# Designing a nanobody against an Oscillibacter S-layer homology protein

The target is an S-layer homology domain-containing protein from uncultured Oscillibacter sp., or possibly one domain of it: MNTGCTRAMTVEYLWKAAESPAPAGKASFTDAPADADYARAVAWAVEQKITSGTGDGKFSPAATCTHGKSLPSCVVL

The starting binder is a 117-residue nanobody (VHH): QVQLQESGGGLVQPGGSLRLSCAASGFTSSILAHRWYRQAPGEEREFVAFIRSSGGGTNYADSVKGRFTISRDNGKNTLYLQMNSLKPEDTAVYFCVALAINGEESWGQGTQVTVSS

Folding the sequences together gives this model.
Amino acid sequence: MNTGCTRAMTVEYLWKAAESPAPAGKASFTDAPADADYARAVAWAVEQKITSGTGDGKFSPAATCTHGKSLPSCVVL
Amino acid sequence: QVQLQESGGGLVQPGGSLRLSCAASGFTSSILAHRWYRQAPGEEREFVAFIRSSGGGTNYADSVKGRFTISRDNGKNTLYLQMNSLKPEDTAVYFCVALAINGEESWGQGTQVTVSS
Repeated sequence: MNTGCTRAMTVEYLWKAAESPAPAGKASFTDAPADADYARAVAWAVEQKITSGTGDGKFSPAATCTHGKSLPSCVVL
Repeated sequence: QVQLQESGGGLVQPGGSLRLSCAASGFTSSILAHRWYRQAPGEEREFVAFIRSSGGGTNYADSVKGRFTISRDNGKNTLYLQMNSLKPEDTAVYFCVALAINGEESWGQGTQVTVSS
């Protein structure tokens, strides 16, 4: 993996680029702790329908993003 | 590499409207999001609006909420900022910004908006 970005990094980047809007609630993914640095960004992204996770109640914060169709990508979270 | 070109700026009276355009070219499929920023003389650049490249996910500076609307066309190569109820304090150079998948930012050259009697 040589893209240099993970799903957590990408959603946090988008959130900061949107000027860190406060989410109304918290996301409930089993692999994304509520106290993680990216937790507010994930909650915001879910509320905005930017992402619904990767299935099975997971967000997969450490999964790498690729520009393509075979893996979750930074364009399609 | 993404290139951005703004247009649509000009002189308008208080209470008037303008629509800014930003044409994107180059490697546009790598763009995750767009922003508008503005900078008045002697001031720091100020965030105005954000939109995710695929639509959905918008945010606005408090100073422009309810007056400005960011949007994209169906072709995804043109970004817009509809500015209504303009005030003298909206006078600035407006920049469009593209945020790429690799974290790079591309900035347009800016377009002048002047709100004055």

The site on the target combines helical residues (Tyr13, Leu14, Ala17, Ala18, Gln48, Pro72 and Ser73) with loop residues (Glu19, Pro21, Lys49, Ile50, Val75, Val76 and Leu77). Numbering is sequential along each chain and follows no antibody scheme.

All structures and binding effects here are computed, not measured. Each mutant is made from, and compared with, the current lead, which at first is the starting nanobody.

## 1. F50I and T58Q

Is the mutant with F50I and T58Q, both in CDR2, a stronger binder?

Result: No, it is predicted to be weaker. The replacements trade an aromatic ring for a branched aliphatic group and lengthen a polar side chain. Neither the starting nanobody nor this mutant can be placed reliably on the target, so contacts cannot explain the drop.

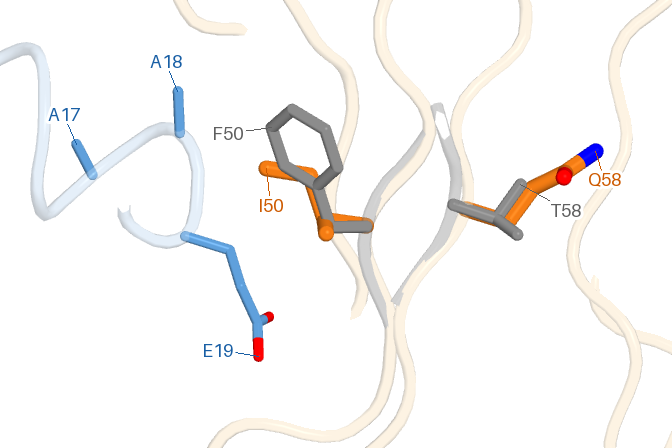
F50I and T58Q near target Ala17, Ala18 and Glu19, with the old binder laid onto the new pose, old side chains gray, new ones orange and target residues blue. In every panel, a dashed line is a polar contact in that particular model; the discussion ignores those that don't recur across predictions.

## 2. S30A and F50L

What verdict would you give S30A in CDR1 with F50L in CDR2?

Result: Unfavourable; predicted binding goes down. Binder position 30 loses a hydroxyl, while position 50 stays hydrophobic but loses its ring. The binding geometry remains uncertain, and either replacement could be responsible.

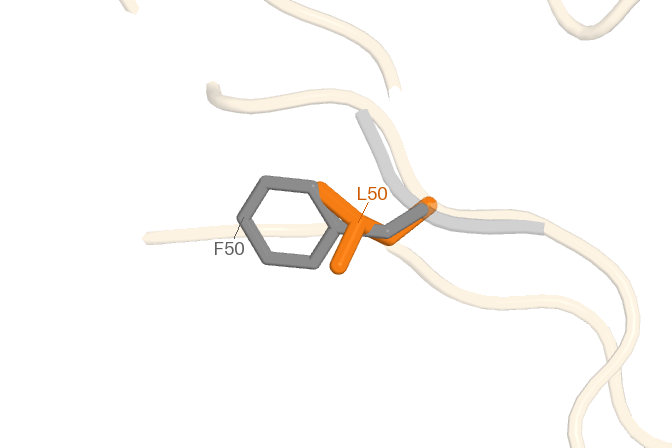
F50L, with the old binder laid onto the new pose and no target residue close enough to draw.

## 3. L32F and F50V

How do L32F in CDR1 and F50V in CDR2 change affinity for the target?

Result: They probably lower it, according to the prediction. One loop gains an aromatic ring as the other gives one up for a small branched side chain. There is no dependable model of the complex to show what either does at the interface.

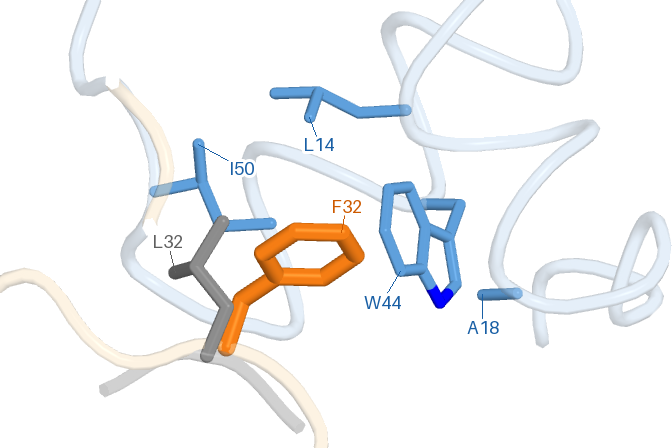
L32F near target Leu14, Ala18, Trp44 and Ile50, with the old binder laid onto the new pose.

## 4. I101P

Is complex formation favoured or disfavoured by I101P in CDR3?

Result: Neither; predicted formation is about the same. Proline restricts the backbone and removes an amide hydrogen, but the nanobody still has no well-defined position on the target. The starting design remains the current lead.

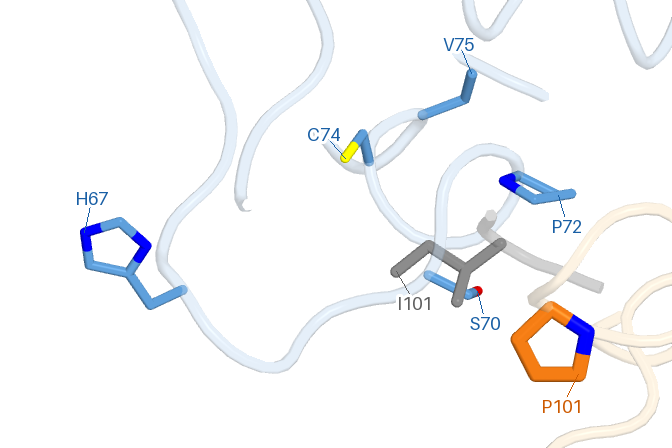
I101P with target His67, Ser70, Pro72, Cys74 and Val75.

## 5. L99K and I101T

Is the mutant with L99K and I101T in CDR3 a stronger binder?

Result: No, it is expected to bind more weakly. One hydrophobic side chain becomes charged and the other polar. Losing nonpolar surface may be the cost, although the placement is too uncertain for contacts to support that idea.

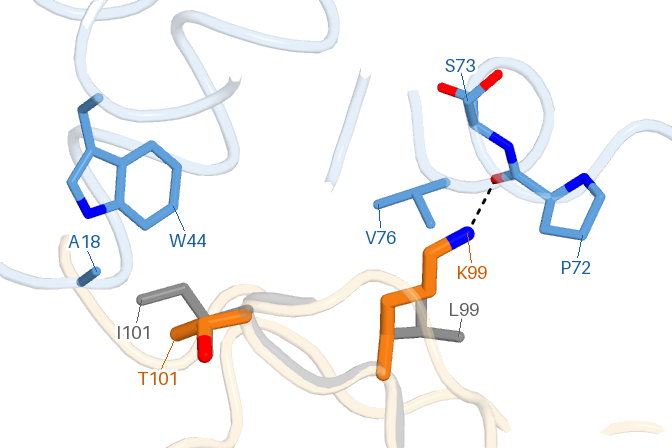
L99K and I101T near target Ala18, Trp44, Pro72, Ser73 and Val76, with the old binder laid onto the new pose.

## 6. L32F

What verdict would you give L32F in CDR1 on its own?

Result: Very favourable; predicted binding goes up sharply. The nanobody now adopts a credible pose, with its Phe32 resting against target Tyr13, Leu14, Ala17 and Val75. A broad, rigid ring plausibly covers this hydrophobic patch better than leucine can. This mutant becomes the current lead.

Mutant 3 differs from it only by F50V, so valine at binder position 50 appears to cost more than Phe32 gains. A useful replacement can be hidden by its partner.

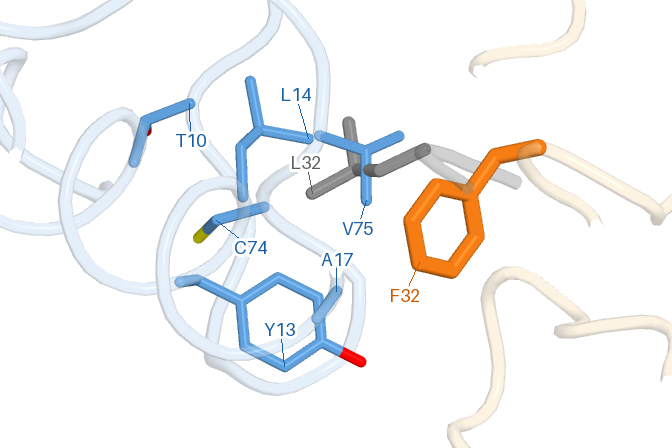
L32F with target Thr10, Tyr13, Leu14, Ala17, Cys74 and Val75.

## 7. R35K and A100P

How do R35K in CDR1 and A100P in CDR3 change affinity?

Result: They probably raise it, as modelled. Binder Lys35 keeps the hydrogen bond that arginine makes to the backbone of target Ala17 and adds a salt bridge with target Glu19. Binder Ile101 also gains packing against target Val75.

Neither alanine nor proline at binder position 100 has a lasting contact with the target, though proline may stiffen the loop. The charge pair, the loop shape or both could account for the gain. Both replacements are carried forward in the current lead.

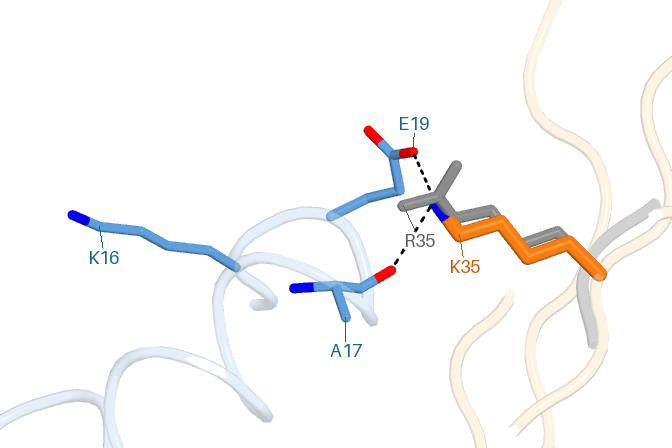
R35K with target Lys16, Ala17 and Glu19.

## 8. L99N and I101L

Is complex formation favoured or disfavoured by L99N and I101L in CDR3?

Result: Strongly disfavoured in the prediction. Binder Leu99 grazes target Ala17, a contact that the polar asparagine does not maintain. Binder Ile101 lies against target Ser73 and Val75, whereas leucine, which branches farther from the backbone, keeps only Val75. Thinner CDR3 packing may contribute, but these small changes do not fully explain so large a loss.

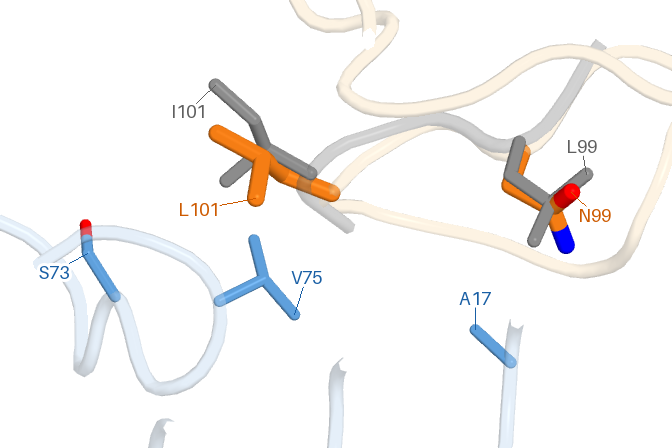
L99N and I101L with target Ala17, Ser73 and Val75.

## 9. H34Q and K35R

Is the mutant with H34Q and K35R in CDR1 a stronger binder?

Result: No, it is predicted to be far weaker. The contacts do not show why. Like lysine, binder Arg35 bonds to the backbone of target Ala17 and pairs with target Glu19, so the salt bridge is not unique to lysine. Neither histidine nor glutamine at binder position 34 steadily engages the target. His34 might support the nanobody's own structure, or arginine might fit less well.

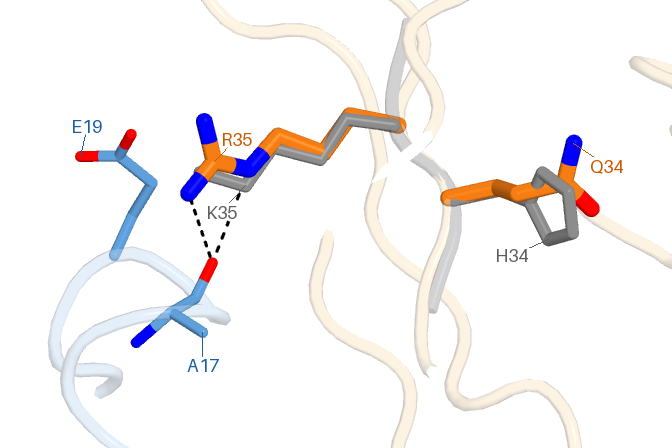
H34Q and K35R with target Ala17 and Glu19.

## 10. F50Y and R52L

What verdict would you give F50Y and R52L in CDR2?

Result: Very unfavourable; computed binding falls steeply. In the current lead, Phe50 sits against target Ala17 and Ala18, and Arg52 leans on target Ile50. The mutant no longer has a reliable pose. Tyrosine's hydroxyl may be hard to accommodate beside the alanines, and leucine lacks arginine's reach and charge, but the two effects cannot be separated.

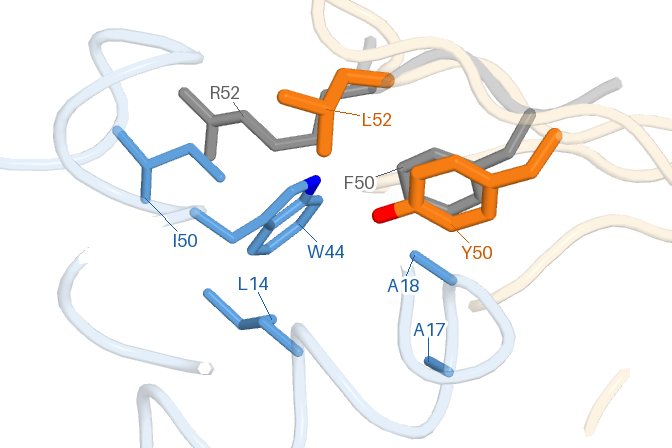
F50Y and R52L with target Leu14, Ala17, Ala18, Trp44 and Ile50.

## 11. F32I and I101L

How do F32I in CDR1 and I101L in CDR3 change affinity?

Result: They are expected to lower it greatly. Binder Ile32 still meets target Tyr13 and Leu14 but loses the ring's contacts with Ala17 and Val75. Binder residue 101 moves from target Ser73 and Val75 to Pro72.

Elsewhere, binder Leu99 gains packing on target Tyr13 and Ala17, while binder Lys35 settles against Ala17 and loses its salt bridge with target Glu19. The interface seems to rearrange without recovering what is lost.

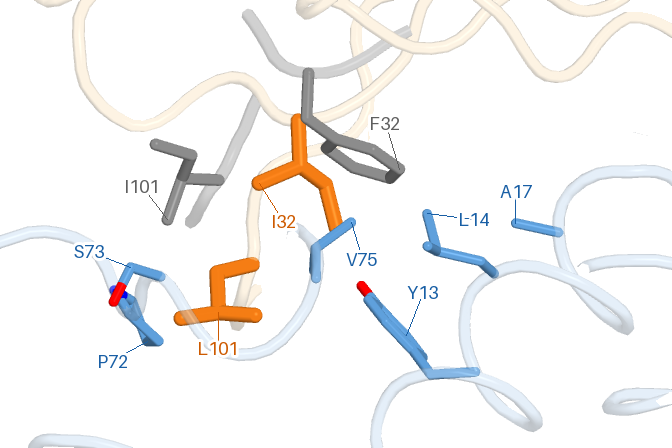
F32I and I101L with target Tyr13, Leu14, Ala17, Pro72, Ser73 and Val75.

## 12. K35I and G56Y

Is complex formation favoured or disfavoured by K35I in CDR1 with G56Y in CDR2?

Result: Heavily disfavoured, by prediction, and the mutant's placement becomes uncertain. An isoleucine side chain can supply neither lysine's hydrogen bond to target Ala17 nor its salt bridge with target Glu19. Binder Gly56 only brushes target Gln48 and Ile50, and a bulky tyrosine there might crowd them or strain the loop. Either replacement could do the damage.

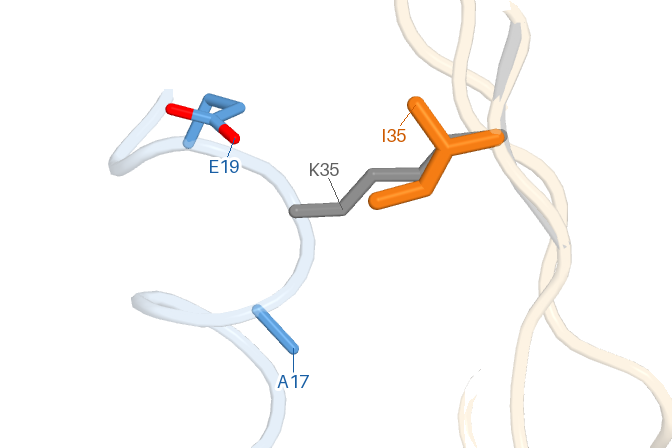
K35I near target Ala17 and Glu19, with the mutant laid onto the earlier design's pose.

## 13. S54A

Is the mutant with S54A in CDR2 a stronger binder?

Result: No, it is predicted to bind about as well. Neither serine nor alanine holds a persistent contact with the target, which suggests that the hydroxyl is dispensable. The current lead stays as it is.

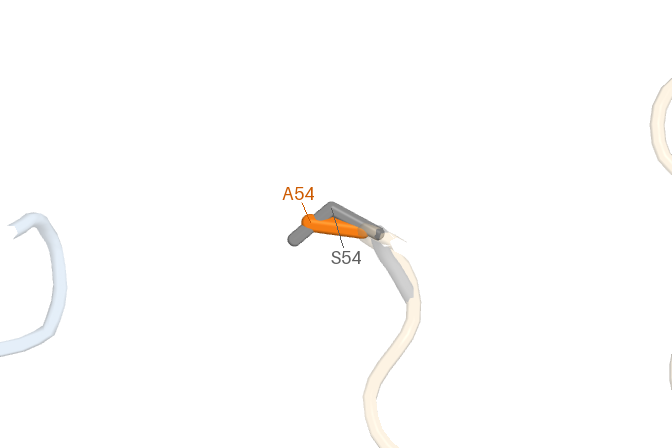
S54A, with no target residue close enough to draw.

## 14. S54A and G57Q

What verdict would you give S54A together with G57Q in CDR2?

Result: Favourable; predicted binding goes up. Binder Gly57 only skims target Trp44, Gln48 and Ile50. Glutamine packs against Gln48 and Ile50 and hydrogen-bonds to the Gln48 backbone, while binder Thr58 loses its backbone hydrogen bond to that residue. Binder Ala54 lightly touches target Leu77, and binder Lys35 gains packing on target Ala17.

Since S54A alone is neutral, G57Q is the likely source of the gain, perhaps because glutamine offers both packing surface and a polar tip. Both replacements enter the current lead.

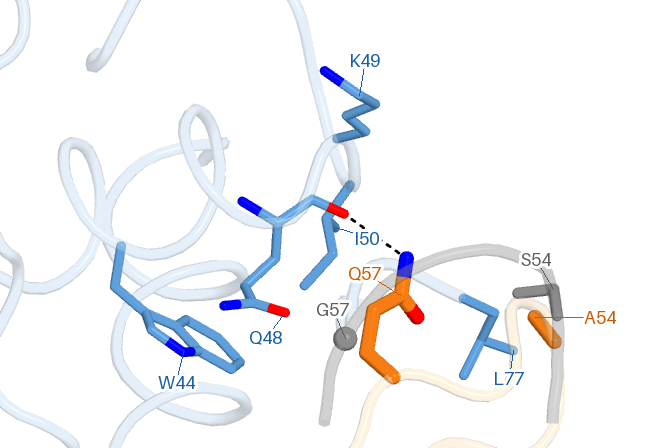
S54A and G57Q with target Trp44, Gln48, Lys49, Ile50 and Leu77.

## 15. F32L

How does F32L in CDR1 change affinity?

Result: It is predicted to lower it by a wide margin. In the current lead, Phe32 spans target Tyr13, Leu14, Ala17, Val75 and Leu77. Leucine loses Ala17 and Leu77, and the salt bridge between binder Lys35 and target Glu19 disappears.

Target Tyr13 gains packing from binder Leu99 and a backbone hydrogen bond with binder Pro100, apparently too little to compensate. The same salt bridge is lost in mutant 11, so the ring may both fill the patch and hold the nanobody in a suitable orientation.

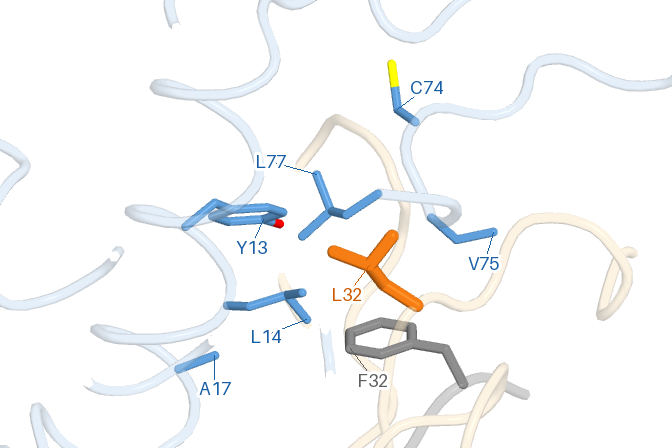
F32L with target Tyr13, Leu14, Ala17, Cys74, Val75 and Leu77.

## 16. R52K and N102T

Is complex formation favoured or disfavoured by R52K in CDR2 with N102T in CDR3?

Result: Strongly disfavoured, as computed. Binder Lys52 keeps the positive charge and the packing against target Leu14 and Ile50, but lacks arginine's hydrogen bond to the backbone of target Leu77. Binder position 102 has no stable target contact before or after. This points to a role for arginine's longer reach and guanidinium group, although an indirect effect of N102T cannot be excluded.

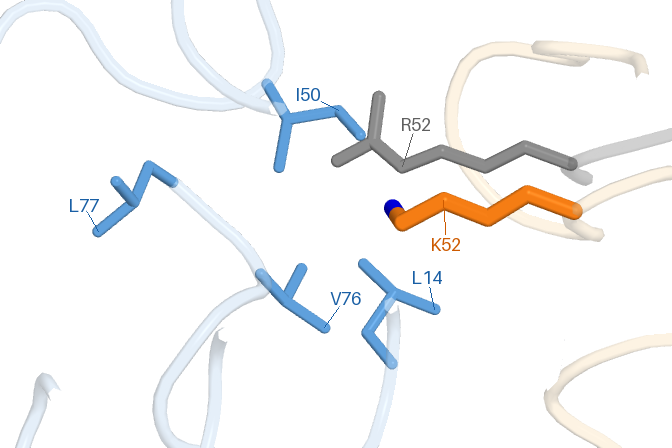
R52K with target Leu14, Ile50, Val76 and Leu77.

## Which design comes out best?

Mutant 14 does, carrying L32F, R35K, S54A, G57Q and A100P. It is predicted to bind far better than the starting nanobody, and its interface is modelled with moderate confidence.

Its sequence is: QVQLQESGGGLVQPGGSLRLSCAASGFTSSIFAHKWYRQAPGEEREFVAFIRSAGGQTNYADSVKGRFTISRDNGKNTLYLQMNSLKPEDTAVYFCVALPINGEESWGQGTQVTVSS

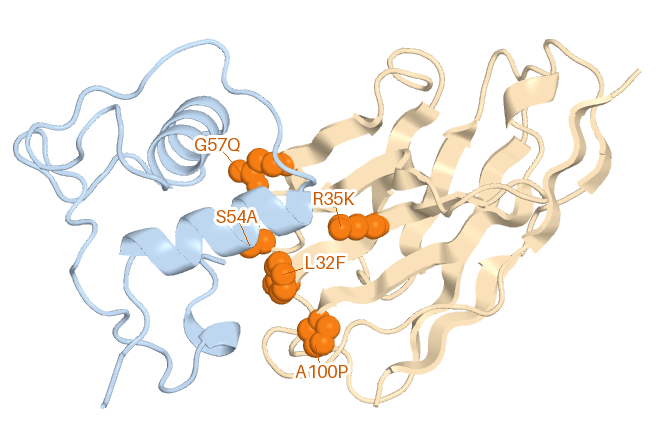
The whole final complex, with the target pale blue, the binder pale orange and side chains that differ from the start as orange spheres.

## What does this target want from a binder?

The predictions most clearly favour an aromatic anchor, binder Phe32, on the patch formed by target Tyr13, Leu14, Ala17, Val75 and Leu77. They also favour keeping binder Phe50 against target Ala17 and Ala18. Every mutant replacing it fares worse, though each carries another replacement too.

Around these rings, the favoured side chains are long enough to pack and also form polar bonds. Binder Lys35 reaches target Glu19 and the Ala17 backbone, binder Arg52 the target's Leu77 backbone, and binder Gln57 the target's Gln48 backbone. In CDR3, the preferred design keeps hydrophobic Leu99 and Ile101, the latter against target Pro72. Untested positions complete the interface: framework Tyr37 and Phe47 respectively hydrogen-bond to and pack against target Glu19, and binder Asn59 bonds to the target's Ala18 backbone and lies against Pro21.

The predictions argue against smaller aliphatic residues at binder positions 32 and 50. Less certainly, because the replacements come in pairs, they discourage polar residues at 99 and hydrophobic ones at 35 or 52. Even conservative swaps call for care, since F50Y, I101L, K35R and R52K all appear in mutants with much weaker predicted binding.